# Mutating a minibinder against a Salinimonas nucleotidyltransferase family protein

The target is a nucleotidyltransferase family protein from Salinimonas, possibly a single domain of it.

Target sequence: MHCLQVVSAYRLPGAMIGAGFIRNMIWDALHHYTVASPLNDVDVVYFDKTDTSRDTEQEYEHRLAKHCPDVNWEVRNQARMHHYHNDAEYSDTGDGIKRWVELQTCVGVHLSGKQISWFAPYGLAENWKGEIRINPQFPRPTVYEERIKQKQWTERWPELTVIWP

Starting minibinder: MSLPITETPDAGDNRRTVRLRRRPDDPPDLLLITHLRIGLELDAKGHKVHRSTADSETAEVTYTPANQ

The predicted pose of the binder on its target:
């Protein structure tokens, strides 16, 4: 999977691959899976206050799809996401990631040249517990319940425990 | 792990480096995925991961073991 290198090549400001990429990798490891579990979507997040248009996001989605056509790319500028969630204005990509629905989903990774680093504002210990929990800093219980029902993560990862708020 | 892996101590500060090389028959992404999983597992064990780098042929993770 060259997702990180492809994203890095487009030089999106503050770009990370977020959410399911690291989350699922940890769940695969907990289940001793040696073949990466399928990802429905690859979430690319970035931060650019100078251009918050959907057209720009869609242009990057199109470019990524041409390079990696088997991936459903979702590109979202975190500089516009506070409007969508009625939050205070964000200052970087990390502010967006910190507000995602499940605690285990609040993770990202990026390349800087050859260097790989992960962003885990709440640490990774919660991911390694094998639990799925609402984000307690920005709780959205109705969205959490709907996502648990829709995603059916315990079908793929049966040892996970869902914690209901 | 199916990748060739070496681990050597670095001089002078108790750091260790795990090195991986891509085999000719490895899937294109296996090196990167294995490298990320190693770093994440080291972090989970309380080790301090200092550096994580990869290219198409090799990857390295440098860390300090957790105090025992």
């Amino acid at each position: 999977m060259h997702c990180l290198q492809v994203v890095s090549a487009y030089r999106l400001p503050g770009a990370m691959i977020g959410a399911g990429f690291i989350r699922n990798m940890i769940w695969d490891a907990l289940h001793h899976y040696t073949v990466a579990s399928p990802l429905n979507d690859v979430d690319v997040v970035y931060f650019d206050k100078t251009d918050t248009s959907r057209d720009t996001e869609q242009e990057y989605e199109h470019r990524l799809a041409k390079h990696c056509p088997d991936v459903n790319w979702e590109v979202r500028n975190q500089a516009r996401m506070h409007h969508y969630h009625n939050d205070a204005e964000y200052s970087d990509t990390g502010d967006g990631i910190k507000r995602w629905v499940e605690l285990q989903t609040c993770v990202g990774v990026h390349l800087s040249g050859k260097q790989i680093s992960w962003f885990a504002p709440y640490g990774l210990a919660e991911n390694w517990k094998g639990e799925i929990r609402i984000n307690p800093q920005f709780p959205r219980p109705t969205v959490y319940e709907e996502r648990i029902k829709q995603k059916q993560w315990t079908e793929r990862w049966p040892e996970l425990t869902v914690i209901w708020p | 792990m199916s990748l060739p892996i070496t681990e050597t101590p670095d001089a002078g500060d108790n750091r260790r480096t795990v090195r991986l090389r891509r085999r000719p028959d490895d899937p294109p992404d296996l090196l990167l995925i294995t490298h990320l999983r190693i770093g994440l597992e080291l972090d989970a064990k309380g080790h301090k991961v200092h550096r994580s780098t990869a290219d198409s042929e090799t990857a390295e993770v440098t860390y300090t073991p957790a105090n025992q």

Every structure and outcome here is a computed prediction, not a measurement.

## Trial 1: R37I+T53F

The binder's helical R37 rests on target M25 and A29 and hydrogen-bonds to the target's Y33 backbone. Binder T53, on a strand, touches target K114 and Q115. Is R37I+T53F predicted to mature affinity?

No, predicted affinity erodes, and the starting design remains the parent sequence. The variant has no reliable pose. Isoleucine cannot supply arginine's side-chain hydrogen bond, although the bulky phenylalanine may also contribute.

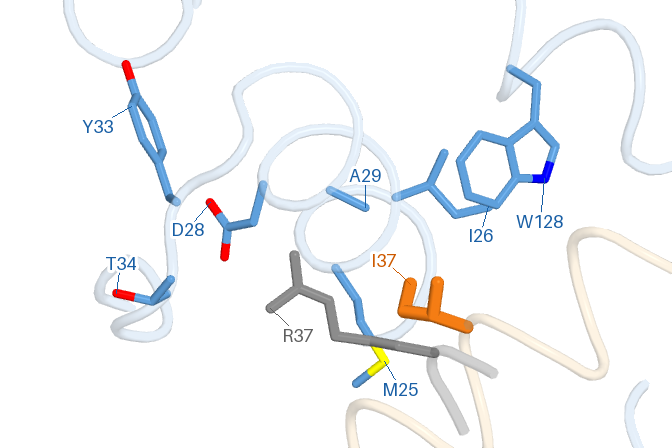
R37I near target M25, A29 and Y33, with the old side chain gray, the new one orange and target residues blue. These views use one predicted model apiece and draw its polar contacts as dashes; the discussion ignores those that don't recur across predictions.

## Trial 2: L32M+L36F

On the binder's helix, L32 contacts target L4 and I116, and L36 contacts target F21, M25 and I116. Does L32M+L36F bind more tightly than the parent sequence in the model?

No, it is modelled to bind less tightly and is dropped. Its placement is uncertain. Both replacements are hydrophobic, so shape may matter here as well as greasiness.

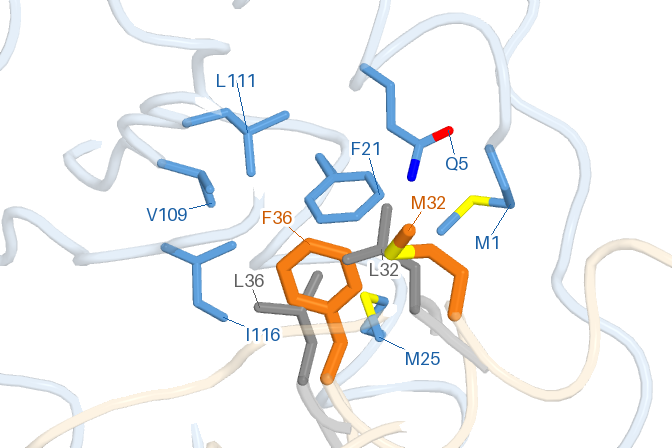
L32M+L36F among target Q5, F21, M25 and I116.

## Trial 3: E41L+A44V

The binder's helical E41 and A44 both lie against target W128. What is the expected effect of E41L+A44V on binding?

It is expected to diminish binding, so the parent sequence stays. No dependable pose emerges. Valine branches close to the backbone, suits helices less well than alanine and may crowd the tryptophan, but E41L could share the cost.

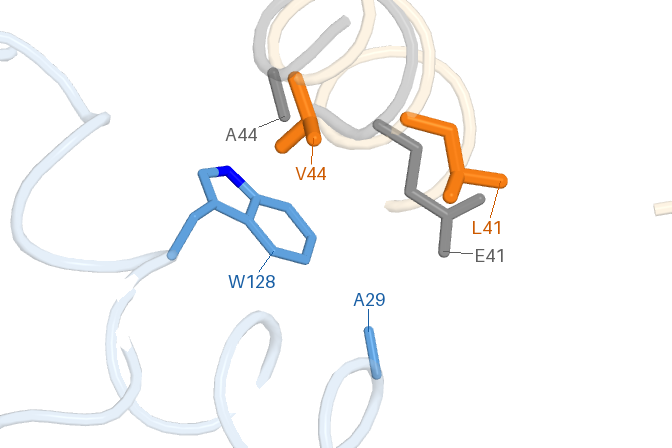
E41L+A44V overlaid on the parent sequence's pose, beside target A29 and W128.

## Trial 4: R37W

Binder R37 reaches past target M25 and A29 to the target's Y33 backbone. Does R37W strengthen or weaken the predicted complex?

It weakens the predicted complex and is discarded. The docking becomes uncertain, and this time a single mutation is responsible. A rigid ring probably cannot imitate arginine, whose flexible stem packs while its tip donates hydrogen bonds.

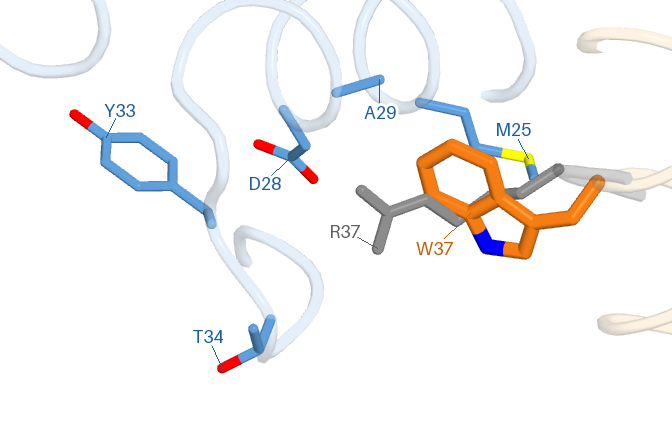
R37W near target M25, A29 and Y33.

## Trial 5: D43E+S52G

Binder D43, in the helix, touches target W118. Binder S52, on the strand, forms a backbone hydrogen bond with target I116. Would ordering D43E+S52G be expected to give a better binder?

No, a worse one is predicted, and it is set aside. The model cannot place it confidently. Glycine can still make backbone bonds, but its flexibility may loosen the strand. The effect of D43E is not separated here.

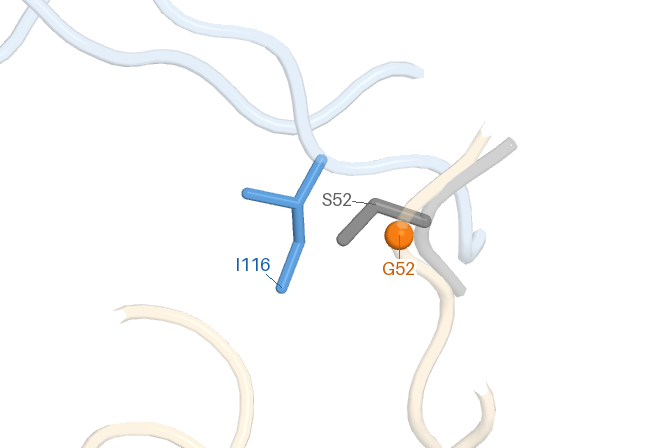
S52G overlaid on the parent sequence's pose, beside target I116.

## Trial 6: A54L

Binder A54, further along the strand, pairs its backbone with that of target K114. Would A54L count as affinity-maturing in the prediction?

No, it erodes predicted affinity and is not kept. No trustworthy pose remains. Leucine has the same backbone groups as alanine, so its larger side chain may be obstructing the close approach that pairing requires.

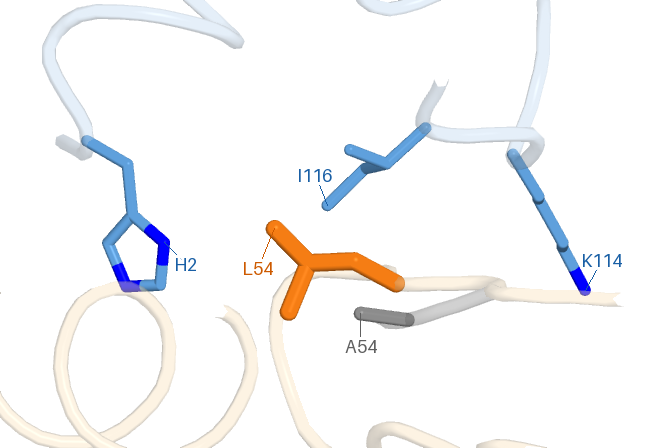
A54L near target H2, K114 and I116.

## Trial 7: S2T+P4T

Binder S2 and P4 sit in the N-terminal loop, without lasting target contacts. Is S2T+P4T modelled to bind more tightly than the parent sequence?

No, predicted binding is about as tight, and the parent sequence is retained. Neither threonine engages the target steadily. Elsewhere, binder L40 and D43 gain contact with target L124, and D43 hydrogen-bonds to target W118. Binder D29 loses its bond to the target's H2 backbone, while binder L32 and L36 leave target L4 and F21, respectively. These shifts may roughly cancel.

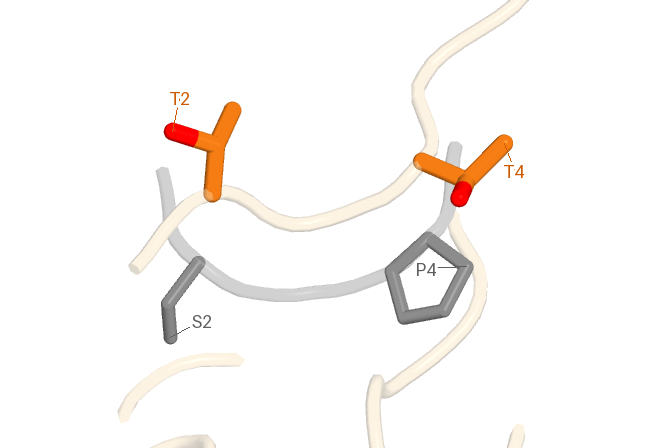
S2T+P4T, with no target residue close enough to be drawn.

## Trial 8: H35L+D43E

In the binder's helix, H35 leans on target I116 and D43 on target W118. How is H35L+D43E expected to affect binding?

Binding is expected to diminish, and the pair is rejected. The binder's position is unresolved. Leucine might seem a natural partner for isoleucine, but histidine's flat, polar ring may fit better. Again, D43E has a companion, so neither mutation can be singled out.

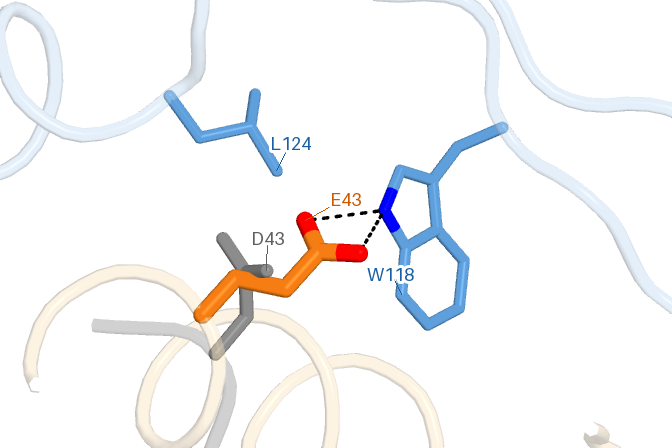
D43E beside target W118 and L124.

## Trial 9: L36W+R37H

Binder L36 sits against target F21, M25 and I116, while neighbouring R37 bonds to the target's Y33 backbone. Does L36W+R37H strengthen or weaken the modelled complex?

It greatly weakens the modelled complex and goes no further. No convincing pose is found. Tryptophan may overfill leucine's space, and histidine is probably too short to reproduce arginine's bond.

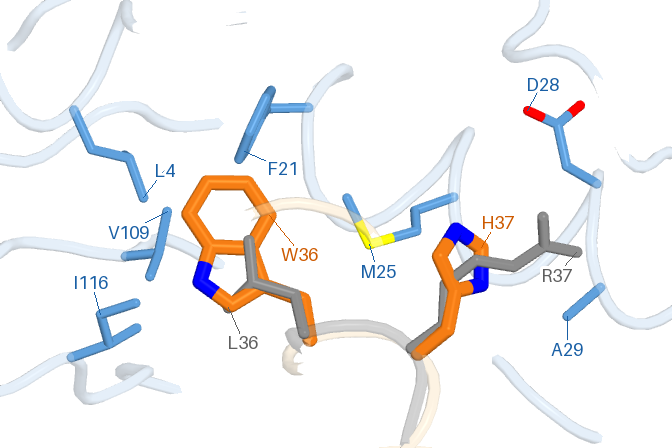
L36W+R37H overlaid on the parent sequence's pose, near target F21, M25, A29 and I116.

## Trial 10: L32I+A54K

Binder L32 touches target L4 and I116, and binder A54 pairs with the target's K114 backbone. Would L32I+A54K be a better binder to order, going by the prediction?

No, it is predicted to be worse, so the parent sequence stands. Its pose is unreliable. Lysine adds bulk, as A54L does, and brings positive charge near the target's own lysine. Isoleucine's different branching could also disturb the helix's packing.

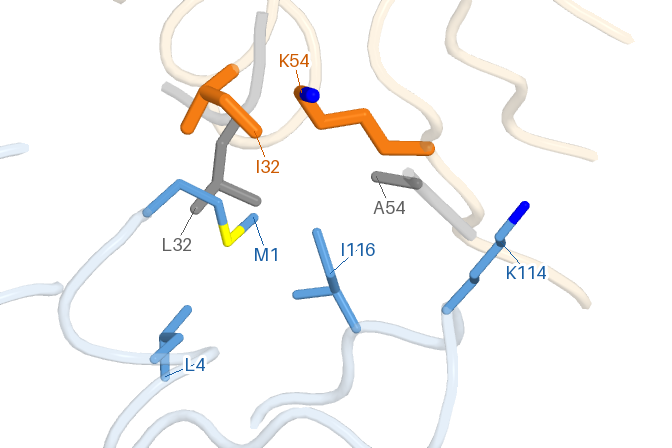
L32I+A54K near target M1, L4, K114 and I116.

## Trial 11: L40E+A44V

Binder L40 nestles among target I22, M25 and W118, and A44, a helical turn away, meets target W128. Does L40E+A44V mature affinity in the model?

No, predicted affinity erodes sharply, and the variant is abandoned. It has no credible docking. Burying glutamate's charge among hydrophobic residues is probably costly, though A44V may add to the damage.

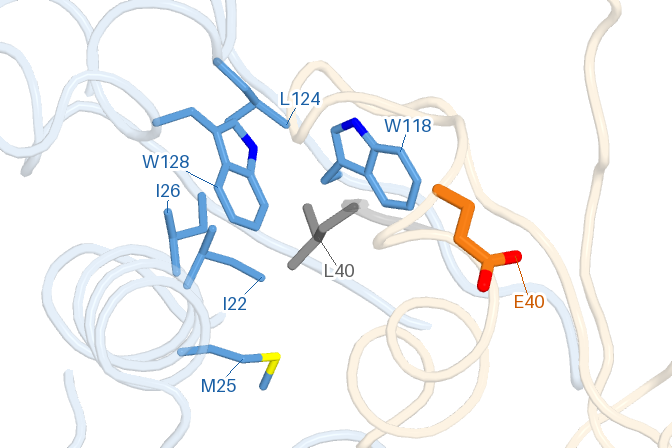
L40E overlaid on the parent sequence's pose, among target I22, M25, W118 and W128.

## Trial 12: E41T+A44L

Binder E41 and A44 both contact the target's helical W128. Is the E41T+A44L variant predicted to bind more tightly than the parent sequence?

No, less tightly, and it is not carried forward. The model leaves its placement in doubt. Leucine favors helices, so limited room may explain the difficulties at 44 better than helix preference does. E41T remains an alternative cause.

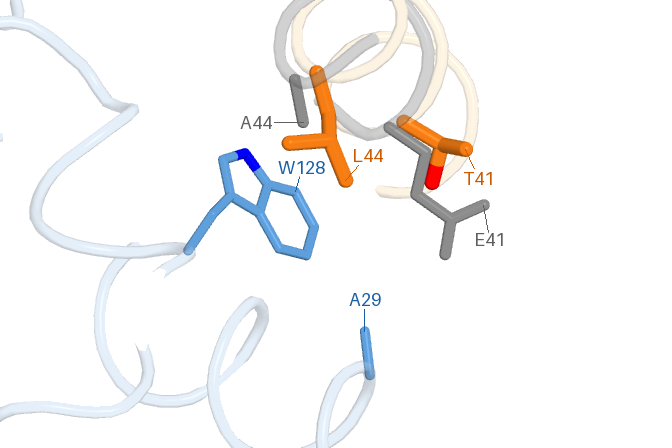
E41T+A44L beside target A29 and W128.

## Trial 13: D43F+A44P

The binder's adjacent D43 and A44 touch target W118 and W128, respectively. What should D43F+A44P do to predicted binding?

It is expected to diminish binding severely and is dropped. No well-defined pose results. Proline lacks the backbone hydrogen that helical bonding needs and may distort the helix, while phenylalanine could crowd the target's tryptophans.

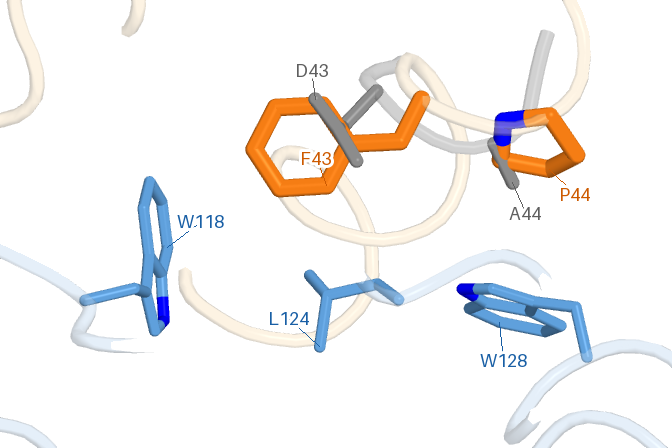
D43F+A44P near target W118, L124 and W128.

## Trial 14: A44G+S52L

Binder A44 contacts target W128, and binder S52 bonds through its backbone to target I116. Does A44G+S52L strengthen or weaken the computed complex?

It strengthens the computed complex and becomes the parent sequence. L52 keeps the backbone bond and adds packing against target I116 and W118, while G44 only grazes target W128. Binder L32 gains target Q5, binder L40 gains target I26, and binder E41 moves from target W128 to A29. Binder L36 loses target I116.

Leucine plausibly covers hydrophobic surface that serine leaves open, and glycine may let the helix settle differently. Neither mutation is tested alone, so the credit belongs to the pair.

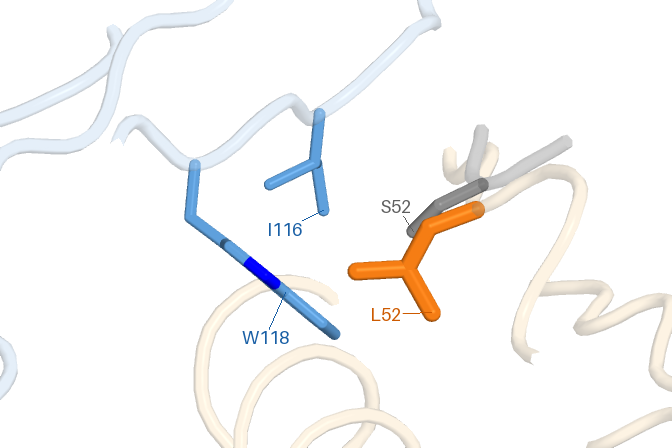
S52L beside target I116 and W118.

## Trial 15: L40F+G44F

Binder L40 now contacts target I22, M25, I26 and W118, and binder G44 just brushes target W128. Would ordering L40F+G44F be expected to improve on the parent sequence?

No, it is predicted to be a much worse binder, so A44G+S52L stays in place. The variant cannot be docked with confidence. Aromatic rings on successive helical turns probably demand more room than this surface offers.

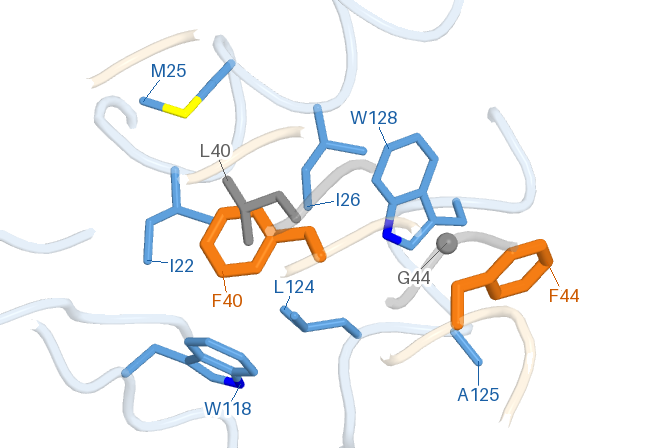
L40F+G44F among target I22, M25, I26, W118 and W128.

## Trial 16: D55A

Binder D55, in the loop after the strand, rests against target K114 and forms a salt bridge with it. Would D55A be considered affinity-maturing by prediction?

No, it erodes predicted affinity heavily and is rejected. The pose is no longer dependable. Alanine removes both the negative charge and much of the side chain facing the lysine. Either could matter, as could aspartate's influence on the loop's shape.

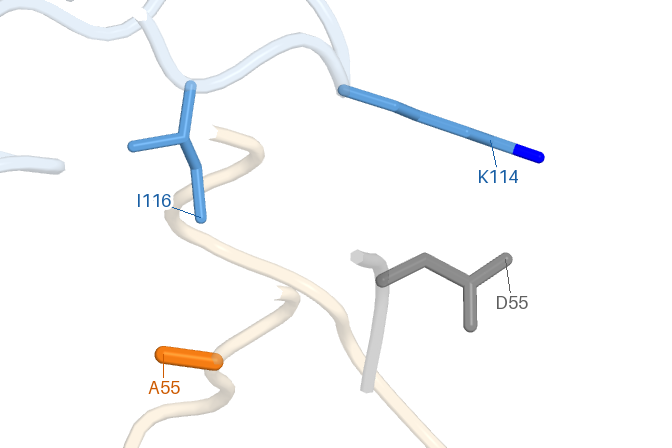
D55A overlaid on the parent sequence's pose, near target K114 and I116.

## Trial 17: R37G+A54L

In the starting design, binder R37 contacts target M25, A29 and Y33, and binder A54 pairs with target K114. The parent sequence retains both interactions. Does R37G+A54L bind more tightly in the model?

No, it is modelled to bind far less tightly and is discarded. No secure placement is found. Glycine strips away arginine's contacts and may destabilize the helix, while A54L is already unfavorable alone in trial 6.

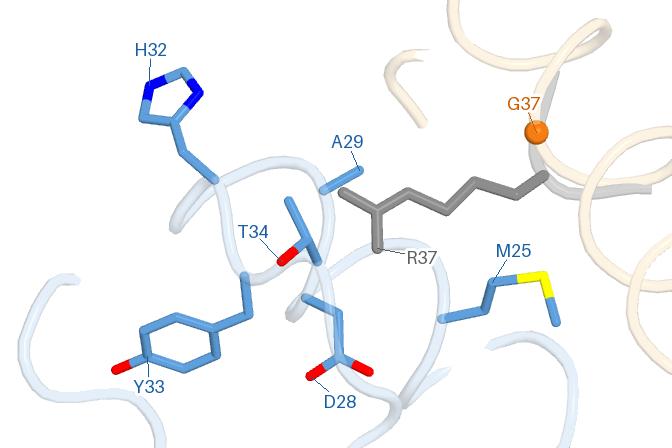
R37G overlaid on the parent sequence's pose, near target M25, A29 and Y33.

## Trial 18: D43E

In the parent sequence, binder D43 lies against target W118 and L124. What is the expected effect of D43E on its own?

It is expected to enhance binding and joins A44G+S52L in the parent sequence. E43 touches the same target residues. Binder H35 gains contact with target I116, while binder L52 loses its packing there and binder L36 loses target V109.

These contacts do not clearly explain the gain, though glutamate's greater helix preference might help. The losses in trials 5 and 8 could reflect the companion mutations or the earlier background.

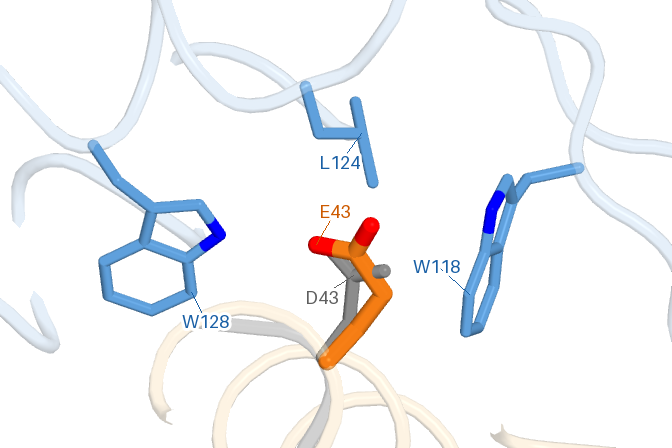
D43E near target W118, L124 and W128.

## Trial 19: I33D+E43T

The binder's helical I33 only skims target M25, while binder E43 rests on target W118 and L124. Does I33D+E43T strengthen or weaken the predicted complex?

It strengthens the predicted complex, and both mutations are kept. D33 has no persistent target contact. T43 preserves the packing and adds a hydrogen bond to target W128, which also bonds to the backbone of binder L40. A compact, uncharged polar residue may suit this aromatic patch, although I33D's share is unknown.

Binder D55 loses its salt bridge but still touches target K114, suggesting that the bridge alone may not explain trial 16.

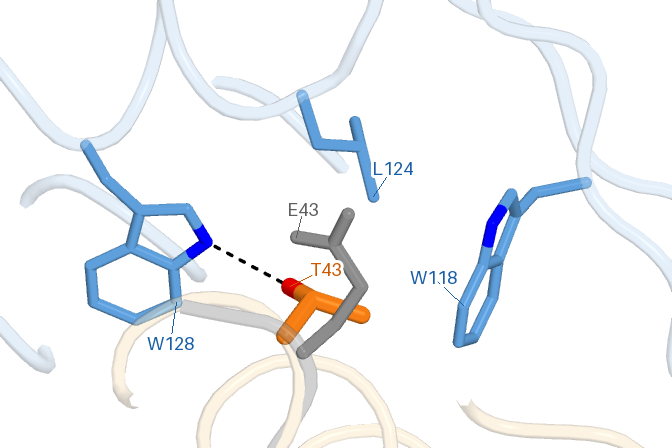
E43T near target W118, L124 and W128.

## The resulting design

The best design overall carries I33D+D43T+A44G+S52L relative to the start. Its predicted binding is far better, and its interface is modelled with confidence.

Final sequence: MSLPITETPDAGDNRRTVRLRRRPDDPPDLLLDTHLRIGLELTGKGHKVHRLTADSETAEVTYTPANQ

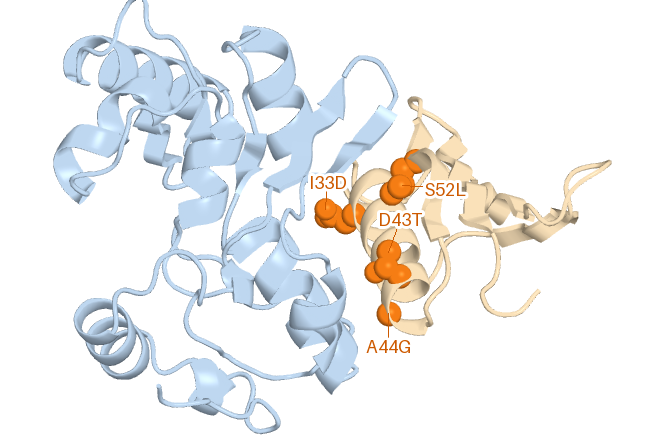
The final complex, with the target pale blue, the binder pale orange and side chains that differ from the start as orange spheres.

## What this target wants from a binder

The predictions favor a helix and a strand working together. On the binder's helix, L36 covers target M25 and W118, and L40 covers those along with target I22 and I26. Leucine appears well sized for both positions, since variants with aromatics at either, or charge at 40, fare worse, though always alongside another mutation. Binder R37 combines packing with a bond to the target's Y33 backbone, and no tested replacement is favored. Binder D29, L32, H35 and E41 extend the interface to target H2, Q5, I116 and A29, respectively.

Near target W128, the predictions favor small side chains: threonine at binder position 43 and glycine at 44, each adopted as part of a pair. Every variant with a residue larger than alanine at 44, including proline, is predicted to bind worse.

On the binder's strand, the favored arrangement pairs the backbones of positions 52 and 54 with target I116 and K114. Binder L52 and V49 provide hydrophobic cover for target W118, and binder T53 meets target Q115. The predictions favor keeping position 54 small and retaining aspartate at 55 beside target K114. They discourage adding bulk merely because the surface is hydrophobic: the only enlargement to a hydrophobic side chain carried forward is S52L.